User: The target is a YbaB/EbfC family nucleoid-associated protein from Streptomyces: MESIESRVAAAMEQLRQTEEAAARAEGDLSAMSETARSRDGSVEATVSAQGRVESIRFLDNRHRAMSGERLSAATMEAVDAAQAAMAQVVMETLRPLTEMADSLSLSVGDEAREAAAADWDRMFAPLRETAARGRDQQAGRGSRLRDELHEGE
The starting minibinder is: MTKKELKELIKKTIKLIVKDFVNGVIADNGGILTKKNEKLVKEFGELMTKQLKIIYGTTYKAAMAFAPN

Predicted complex (target, then binder):
């Protein structure tokens, strides 16, 4: 049987661990960037973990042979792919905090856990949806390209 | 999710955690909540509030960087 004082001491230790995990995640995120290209290789985009598009590059002068409409589409493809890759990395970086949230949900009972899980899912959804959008854009040709790159190195 | 919804989520979760803690304290003390234990309950609630604000706040900030607005 755990004393009240021991439970408060455990909460203090949990807070310390949470502070360390959050600081580590925030520090990691502050330095991250992800770079991706349009499917045709004409445009490259780099994004930060803060959601900022940091750069757009037009590769091999291919843009000079593209209509404005096609170049715009390639640019959005590159940005979307970079954002999807970044969303994936952000989710992985937040994993320790996600695990702490799950642990707290287990402590509050089944009905409360279901409600908290739904609200947590709503909070995390922009990351999951952004990552999924990148995979969907890659699903047809991207999937074959990934397999080819795997075999060709 | 809005900042207002985040605050409500944190408040709701804290109420449940503290309620569970208080119920355990009362059960362990024969249905009585002493003045000393009231202070410890308050301290526990403050610690859990800080913890939840960190966990949910950090996650929210990172997730909202990818929200459409």
């Amino acid at each position: 049987m755990e004393s009240i004082e021991s439970r408060v001491a455990a909460a203090m230790e949990q807070l310390r661990q949470t502070e360390e995990a959050a600081a580590r995640a925030e520090g990691d995120l502050s330095a991250m960037s992800e770079t991706a290209r349009s499917r045709d290789g004409s445009v490259e985009a780099t994004v930060s973990a803060q959601g900022r598009v940091e750069s757009i590059r037009f590769l091999d002068n291919r843009h000079r042979a593209m209509s404005g409409e096609r170049l715009s589409a390639a640019t959005m493809e590159a940005v979307d792919a970079a954002q999807a890759a970044m969303a994936q990395v952000v989710m992985e970086t937040l994993r320790p905090l996600t695990e702490m949230a799950d642990s707290l949900s287990l402590s509050v009972g089944d009905e409360a856990r279901e409600a908290a899980a739904a609200d947590w899912d709503r909070m995390f959804a922009p990351l999951r949806e952004t990552a999924a959008r990148g995979r969907d854009q890659q699903a047809g040709r991207g999937s074959r390209l990934r397999d080819e790159l795997h075999e060709g190195e | 999710m809005t900042k207002k919804e985040l605050k409500e989520l944190i408040k709701k979760t804290i109420k449940l955690i503290v309620k569970d803690f208080v119920n355990g304290v009362i059960a362990d003390n024969g249905g009585i909540l002493t003045k000393k234990n009231e202070k410890l309950v308050k301290e526990f609630g403050e610690l859990m509030t800080k913890q939840l604000k960190i966990i949910y706040g950090t996650t929210y900030k990172a997730a909202m960087a990818f929200a459409p607005n």
Where do they meet?

Model: The binder's two helices lie against a largely helical, hydrophobic target surface with charged edges. Its second helix, including positions 36 to 66, supplies most contacts. All structures and binding effects here are computed, with nothing measured. Changes are to the binder, and the residues they touch are the target's. Each variant is compared with the reference, the best design so far.

User: Asn37 touches Ile4, Thr58 hydrogen-bonds to Glu26, and Phe66 nestles among Met86, Val90 and Leu127. What happens to predicted binding with N37M+T58N+F66H?

Model: It falls sharply, with no reliable pose. Polar histidine may suit that greasy pocket poorly.

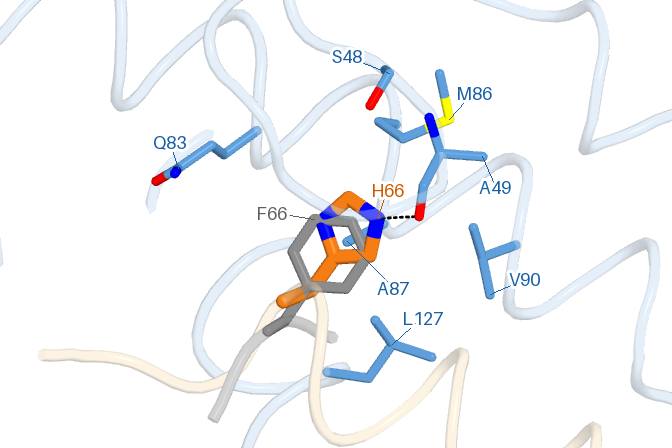
F66H near Met86, Val90 and Leu127, with the old side chain gray, the new orange and target residues blue. The close-ups each come from a single predicted structure, whose polar contacts are dashed; only those that persist from model to model count as bonds in the text.

User: Gln51 hydrogen-bonds to Thr18, and Ala62 touches Leu94. Is Q51H+A62M likely to strengthen binding?

Model: No, it probably weakens it greatly. His51 keeps the bond, but Met62 reaches Glu26 and Leu29, perhaps crowding binder Thr58, which loses its bond to Glu26.

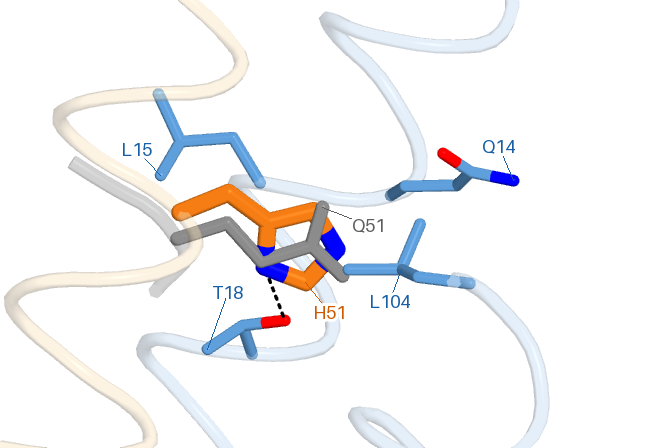
Q51H beside Gln14, Thr18 and Leu104.

User: Phe44 and Leu47 cover Ala11, and Leu52 meets Leu104. Is the prediction for F44S+L47F+L52P up, down or flat?

Model: Far down, without a dependable pose. Proline may disrupt the helix.

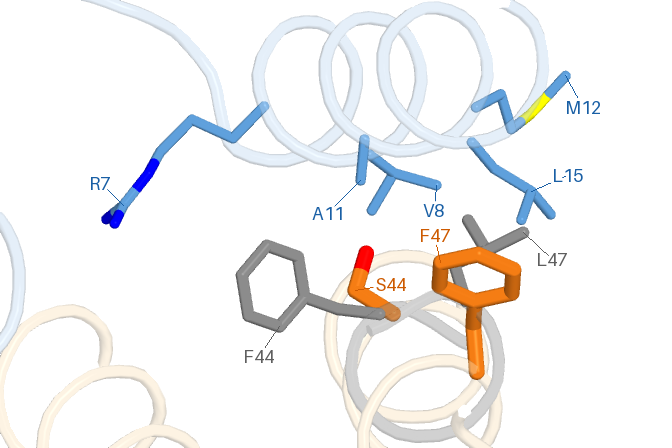
L47F and F44S near Ala11 and Met12, overlaid on the earlier pose.

User: Leu47 touches Ala11 and Met12, Ile55 sits among Leu97, Met100 and Trp120, and Ala62 meets Leu94. What is predicted for L47E+I55F+A62R?

Model: Much weaker binding, and a shifted pose. Arg62 pairs with Glu26, but Glu47 loses Ala11 and Phe55 trades Met100 for Ala101. Charge and bulk may both disturb the packing.

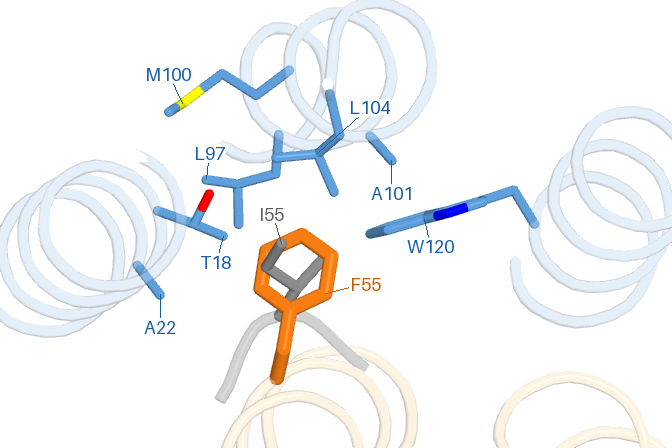
I55F among Leu97, Met100 and Trp120.

User: Leu16, in the first helix, touches Val108 and Ala112, while Ile54 touches Thr18. Should L16A+I54R strengthen binding?

Model: No, it is probably neutral. Ala16 only grazes Ala112, while Arg54 forms salt bridges with Glu19 and Glu26. Loss and gain may cancel.

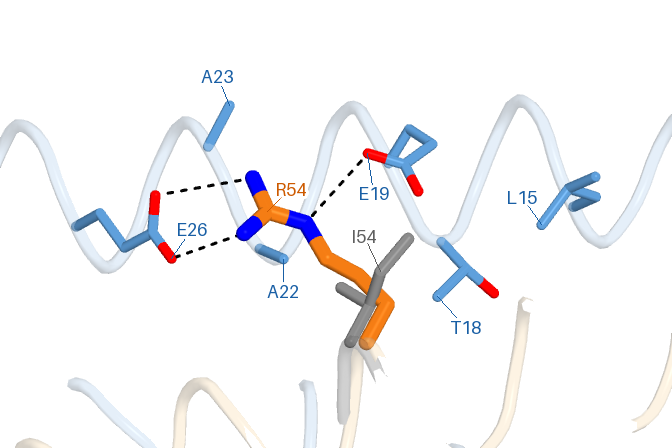
I54R near Glu19 and Glu26.

User: Leu52 meets Leu104, Tyr56 lies against Trp120 and Met123, and Ala62 touches Leu94. Up, down or flat for L52I+Y56V+A62V?

Model: Down, by prediction. Val62 adds Leu29 and Val90, but Ile52 nearly loses Leu104 and Val56 loses Met123. These beta-branched residues may also strain the helix.

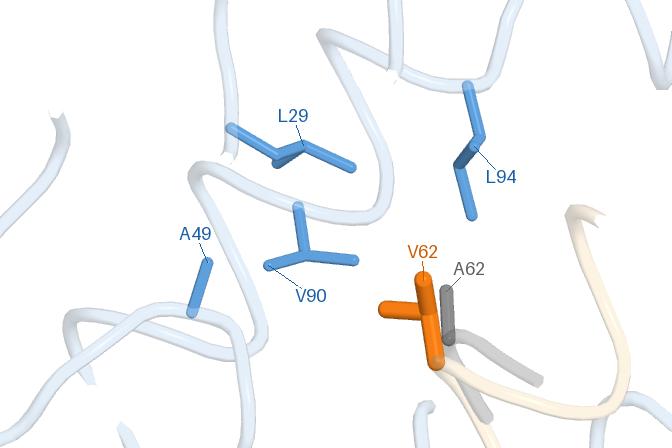
A62V among Leu29, Val90 and Leu94.

User: Ile17 touches Val108, Gln51 bonds to Thr18, and Phe66 fills its pocket. What happens with I17M+Q51D+F66R?

Model: Predicted binding plunges, and no convincing pose emerges. Placing charge in the hydrophobic pocket is a plausible cause.

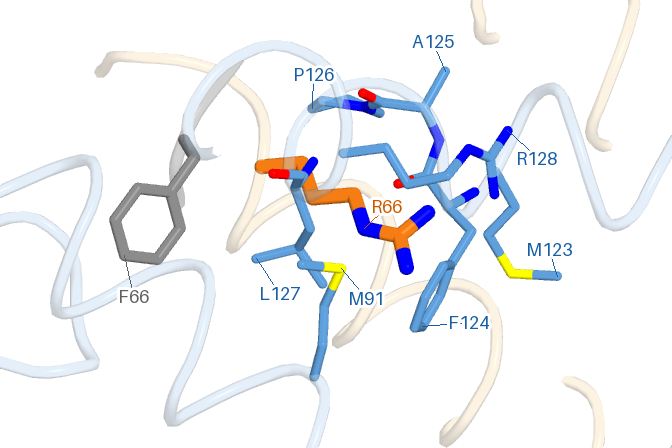
F66R near Pro126 and Leu127, overlaid on the earlier pose.

User: Ile55 and Thr59 both contact Trp120, and Phe66 contacts Leu127. Is I55W+T59F+F66I likely to help?

Model: No, it probably hurts badly, and the pose is uncertain. Large rings on adjacent helical turns may overfill the space by Trp120.

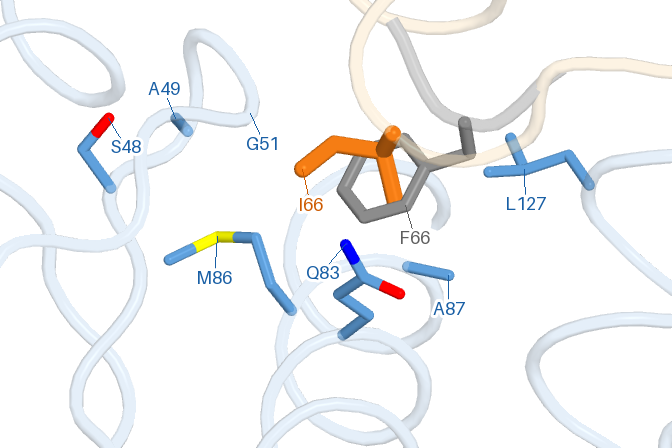
F66I near Met86, Ala87 and Leu127.

User: Glu43 touches Val8, Ile54 touches Thr18, and Phe66 reaches Val90. Up, down or flat for E43I+I54S+F66N?

Model: Steeply down in the prediction, with no trustworthy pose. Small, polar asparagine probably leaves the pocket underfilled.

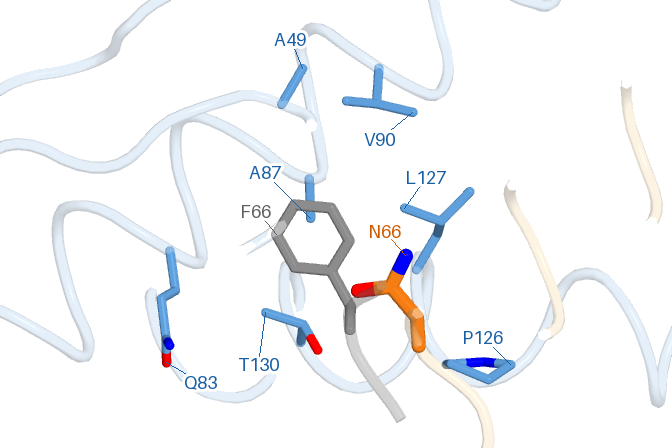
F66N near Val90 and Leu127, overlaid on the earlier pose.

User: Ile55 contacts Leu97 and Trp120, and Phe66 contacts Val90 and Leu127. What does I55Q+F66Y do?

Model: Binding likely drops a long way. The pose shifts and Gln55 holds no lasting contact, suggesting that this spot needs a hydrophobe. Tyr66 bonds to Ser48's backbone but leaves Val90 and Leu127.

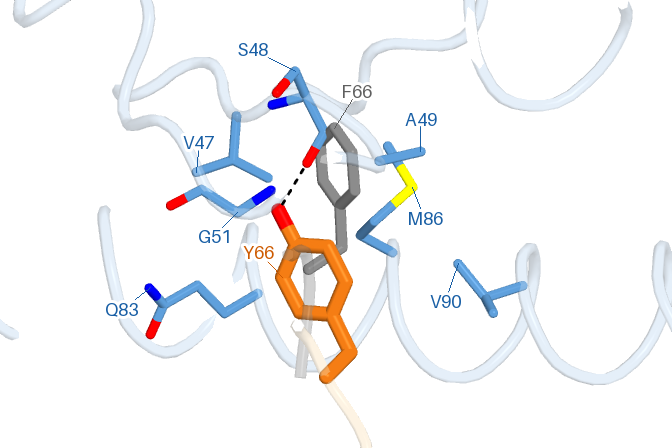
F66Y near Ser48 and Met86, with the old binder overlaid on the new pose.

User: Lys12 pairs with Asp119, Leu47 covers Ala11 and Met12, and Leu52 meets Leu104. Should K12R+L47Q+L52F bind more tightly?

Model: No, probably far more weakly. All keep their partners, so the contacts don't explain it.

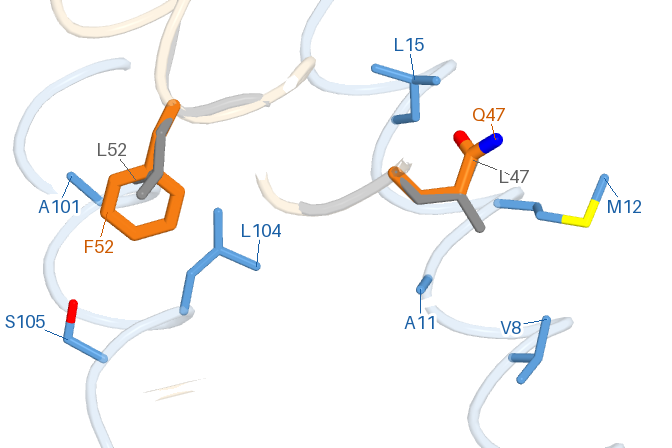
L47Q and L52F near Ala11, Met12 and Leu104.

User: The binder's Met1, in a loop, touches Arg122 and Met123. Lys50 touches Leu15, and Ala62 touches Leu94. Up, down or flat for M1F+K50F+A62G?

Model: Predicted far down, with no credible pose. Glycine may loosen the helix and forfeit the Leu94 contact.

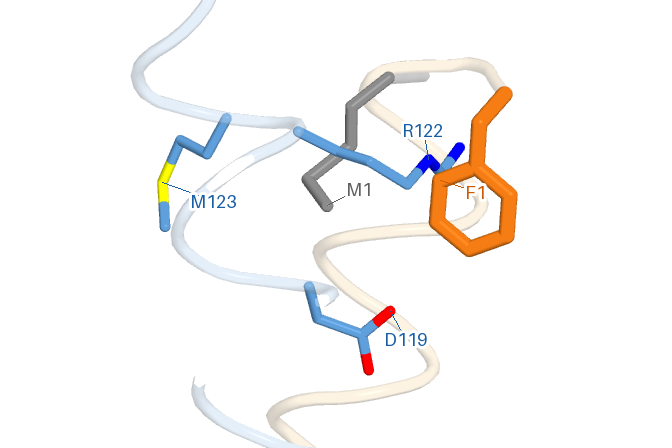
M1F near Asp119, Arg122 and Met123, overlaid on the earlier pose.

User: Gln51 bonds to Thr18, while Tyr56 and Tyr60 lean on Met123. What happens with Q51D+Y56W+Y60H?

Model: Binding likely falls heavily. Trp56 adds Ala116 and His60 keeps Met123, but Asp51 leaves Thr18 and approaches Glu19, which may repel it.

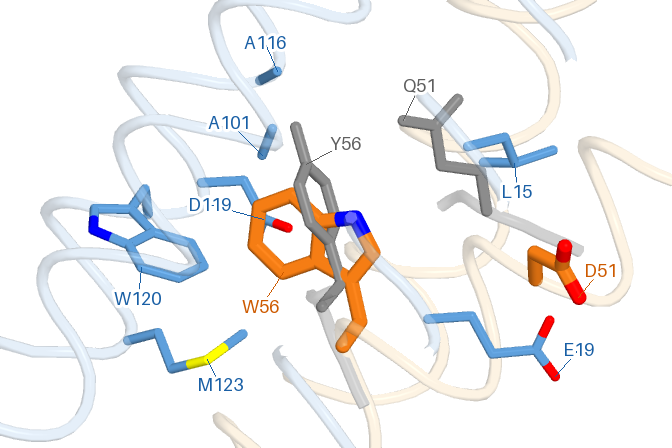
Q51D and Y56W near Glu19, Trp120 and Met123.

User: Val25 touches Ile4, Lys50 touches Leu15, and Gln51 bonds to Thr18. Is V25W+K50M+Q51V likely to improve binding?

Model: No, it probably changes little. Trp25 and Met50 keep their partners, and Val51 rests on Gln14, Leu15 and Thr18. The hydrogen bond looks dispensable when packing replaces it.

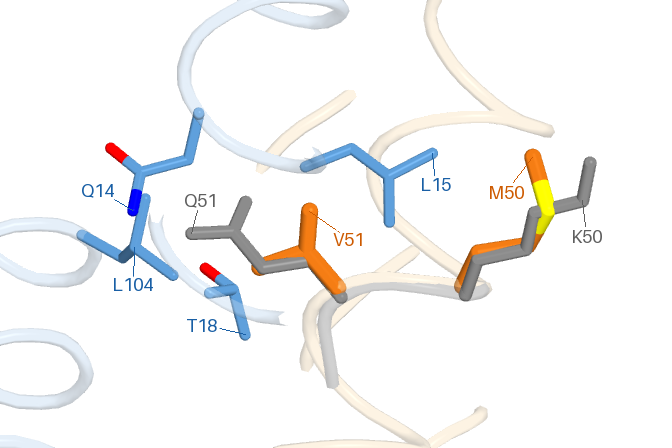
Q51V and K50M beside Gln14, Leu15 and Thr18.

User: Phe44 covers Ala11, and Phe66 sits between Ala49, Met86 and Leu127. Up, down or flat for F44E+F66W?

Model: Up, by prediction, making this the reference. Glu44 forms a salt bridge with Arg7. Trp66 keeps Met86 and Leu127 and hydrogen-bonds to Ala49's backbone, so its ring may offer both bulk and a well-placed donor. Neither change is isolated.

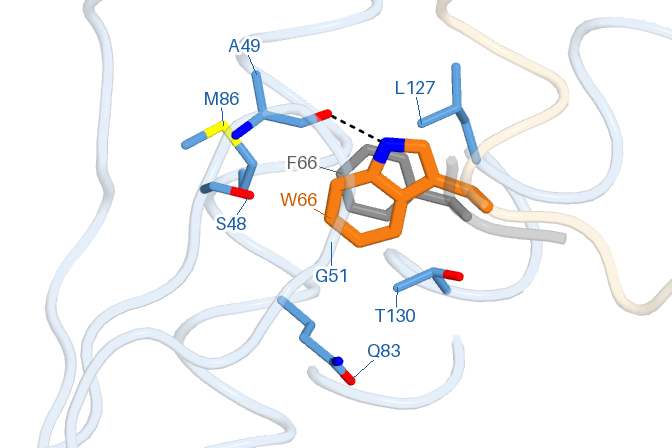
F66W among Ala49, Met86 and Leu127.

User: Leu9 now grazes Asp119, Tyr56 bonds to Trp120, and Thr59 touches Trp120 and Phe124. What happens with L9H+Y56L+T59V?

Model: Binding likely stays put. His9 bonds to Asp119 and Val59 adds Leu94 and Leu97, perhaps offsetting Leu56's loss of the hydrogen bond and of Met123.

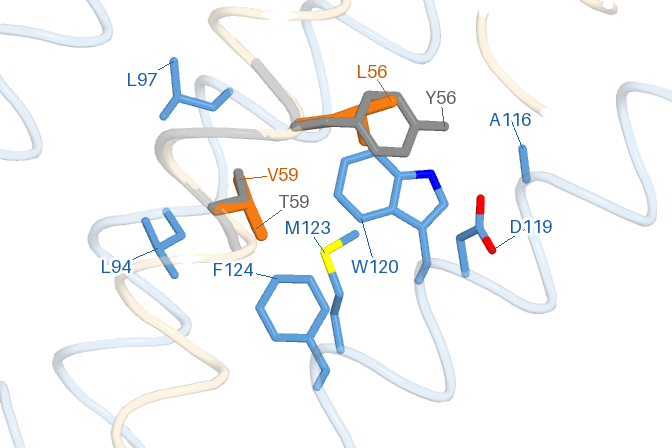
T59V and Y56L near Leu97, Trp120 and Met123.

User: Phe21 brushes Arg7, Ser107 and Val108, Glu44 pairs with Arg7, and Met48 grazes Leu104. Should F21L+E44F+M48K strengthen binding?

Model: No, it probably weakens it. Leu21 touches Arg7, Phe44 covers Arg7, Val8 and Ala11, and Lys48 bonds to Gln14. Losing the salt bridge or the ring at 21 could be responsible.

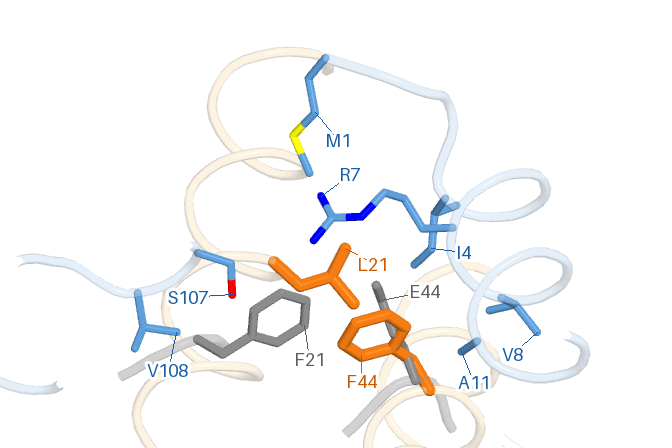
E44F and F21L near Arg7, Ala11 and Val108.

User: Asn37 touches Ile4, with Glu44 still at Arg7 and Met48 by Leu104. Up, down or flat for N37Q+E44F+M48K?

Model: Predicted up, and this becomes the reference. Gln37 keeps Ile4, Phe44 covers Arg7 and Ala11, and Lys48 bonds to Gln14. Binder Phe21 settles against Leu104, Ser107 and Val108. Since the previous variant shares E44F+M48K, the difference lies in keeping Phe21, gaining Gln37, or both.

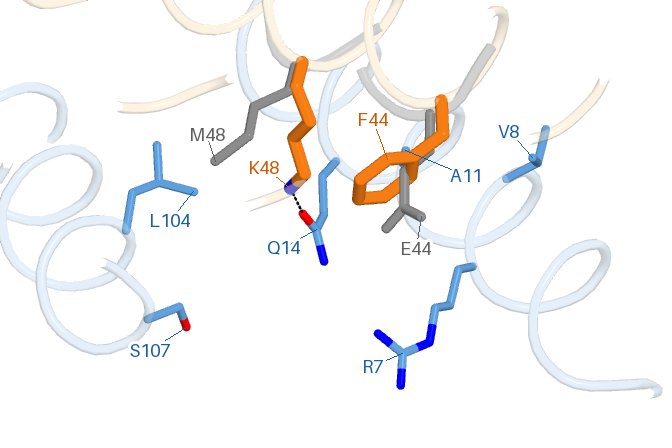
E44F and M48K near Arg7, Ala11 and Gln14.

User: In the first helix, Leu6 touches Arg122 and Met123, while Thr13 bonds to Asp119. What happens with L6R+T13Y?

Model: Binding likely declines. Arg6 finds no stable partner, perhaps repelled by Arg122, and Tyr13 touches Ala116 but loses the bond.

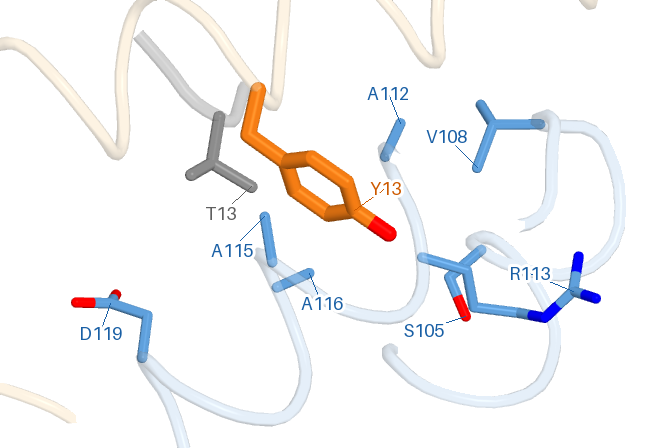
T13Y near Ala115, Ala116 and Asp119.

User: Which design comes out best?

Model: The one carrying N37Q+M48K+F66W, predicted to bind far better than the start: MTKKELKELIKKTIKLIVKDFVNGVIADNGGILTKKQEKLVKEFGELKTKQLKIIYGTTYKAAMAWAPN

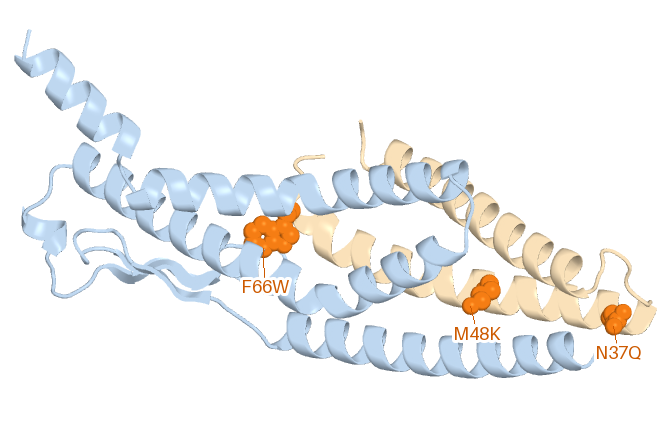
The final complex, with the target pale blue, the binder pale orange and changed side chains as orange spheres.

User: What does this target want from a binder?

Model: The predictions favor a hydrophobic stripe along the binder's second helix: Phe44 and Leu47 over Ala11, Leu52 at Leu104, Ile55 between Leu97 and Trp120, small Ala62 at Leu94, and Trp66 in the pocket by Ala49 and Leu127. From the first helix, they favor Leu6 at Met123 and Phe21 at Val108. Polar support comes from binder Thr13, Lys48 and Thr58, bonding to Asp119, Gln14 and Glu26. Positions 51, 54, 56 and 59 tolerate some substitutions.

They disfavor polar residues at 47 and 55, rings at 55, extra bulk at 62, smaller or charged residues at 66, proline or glycine within the second helix, and like charges near the target's Glu19 or Arg122. Because the changes come in groups, each preference is an inference.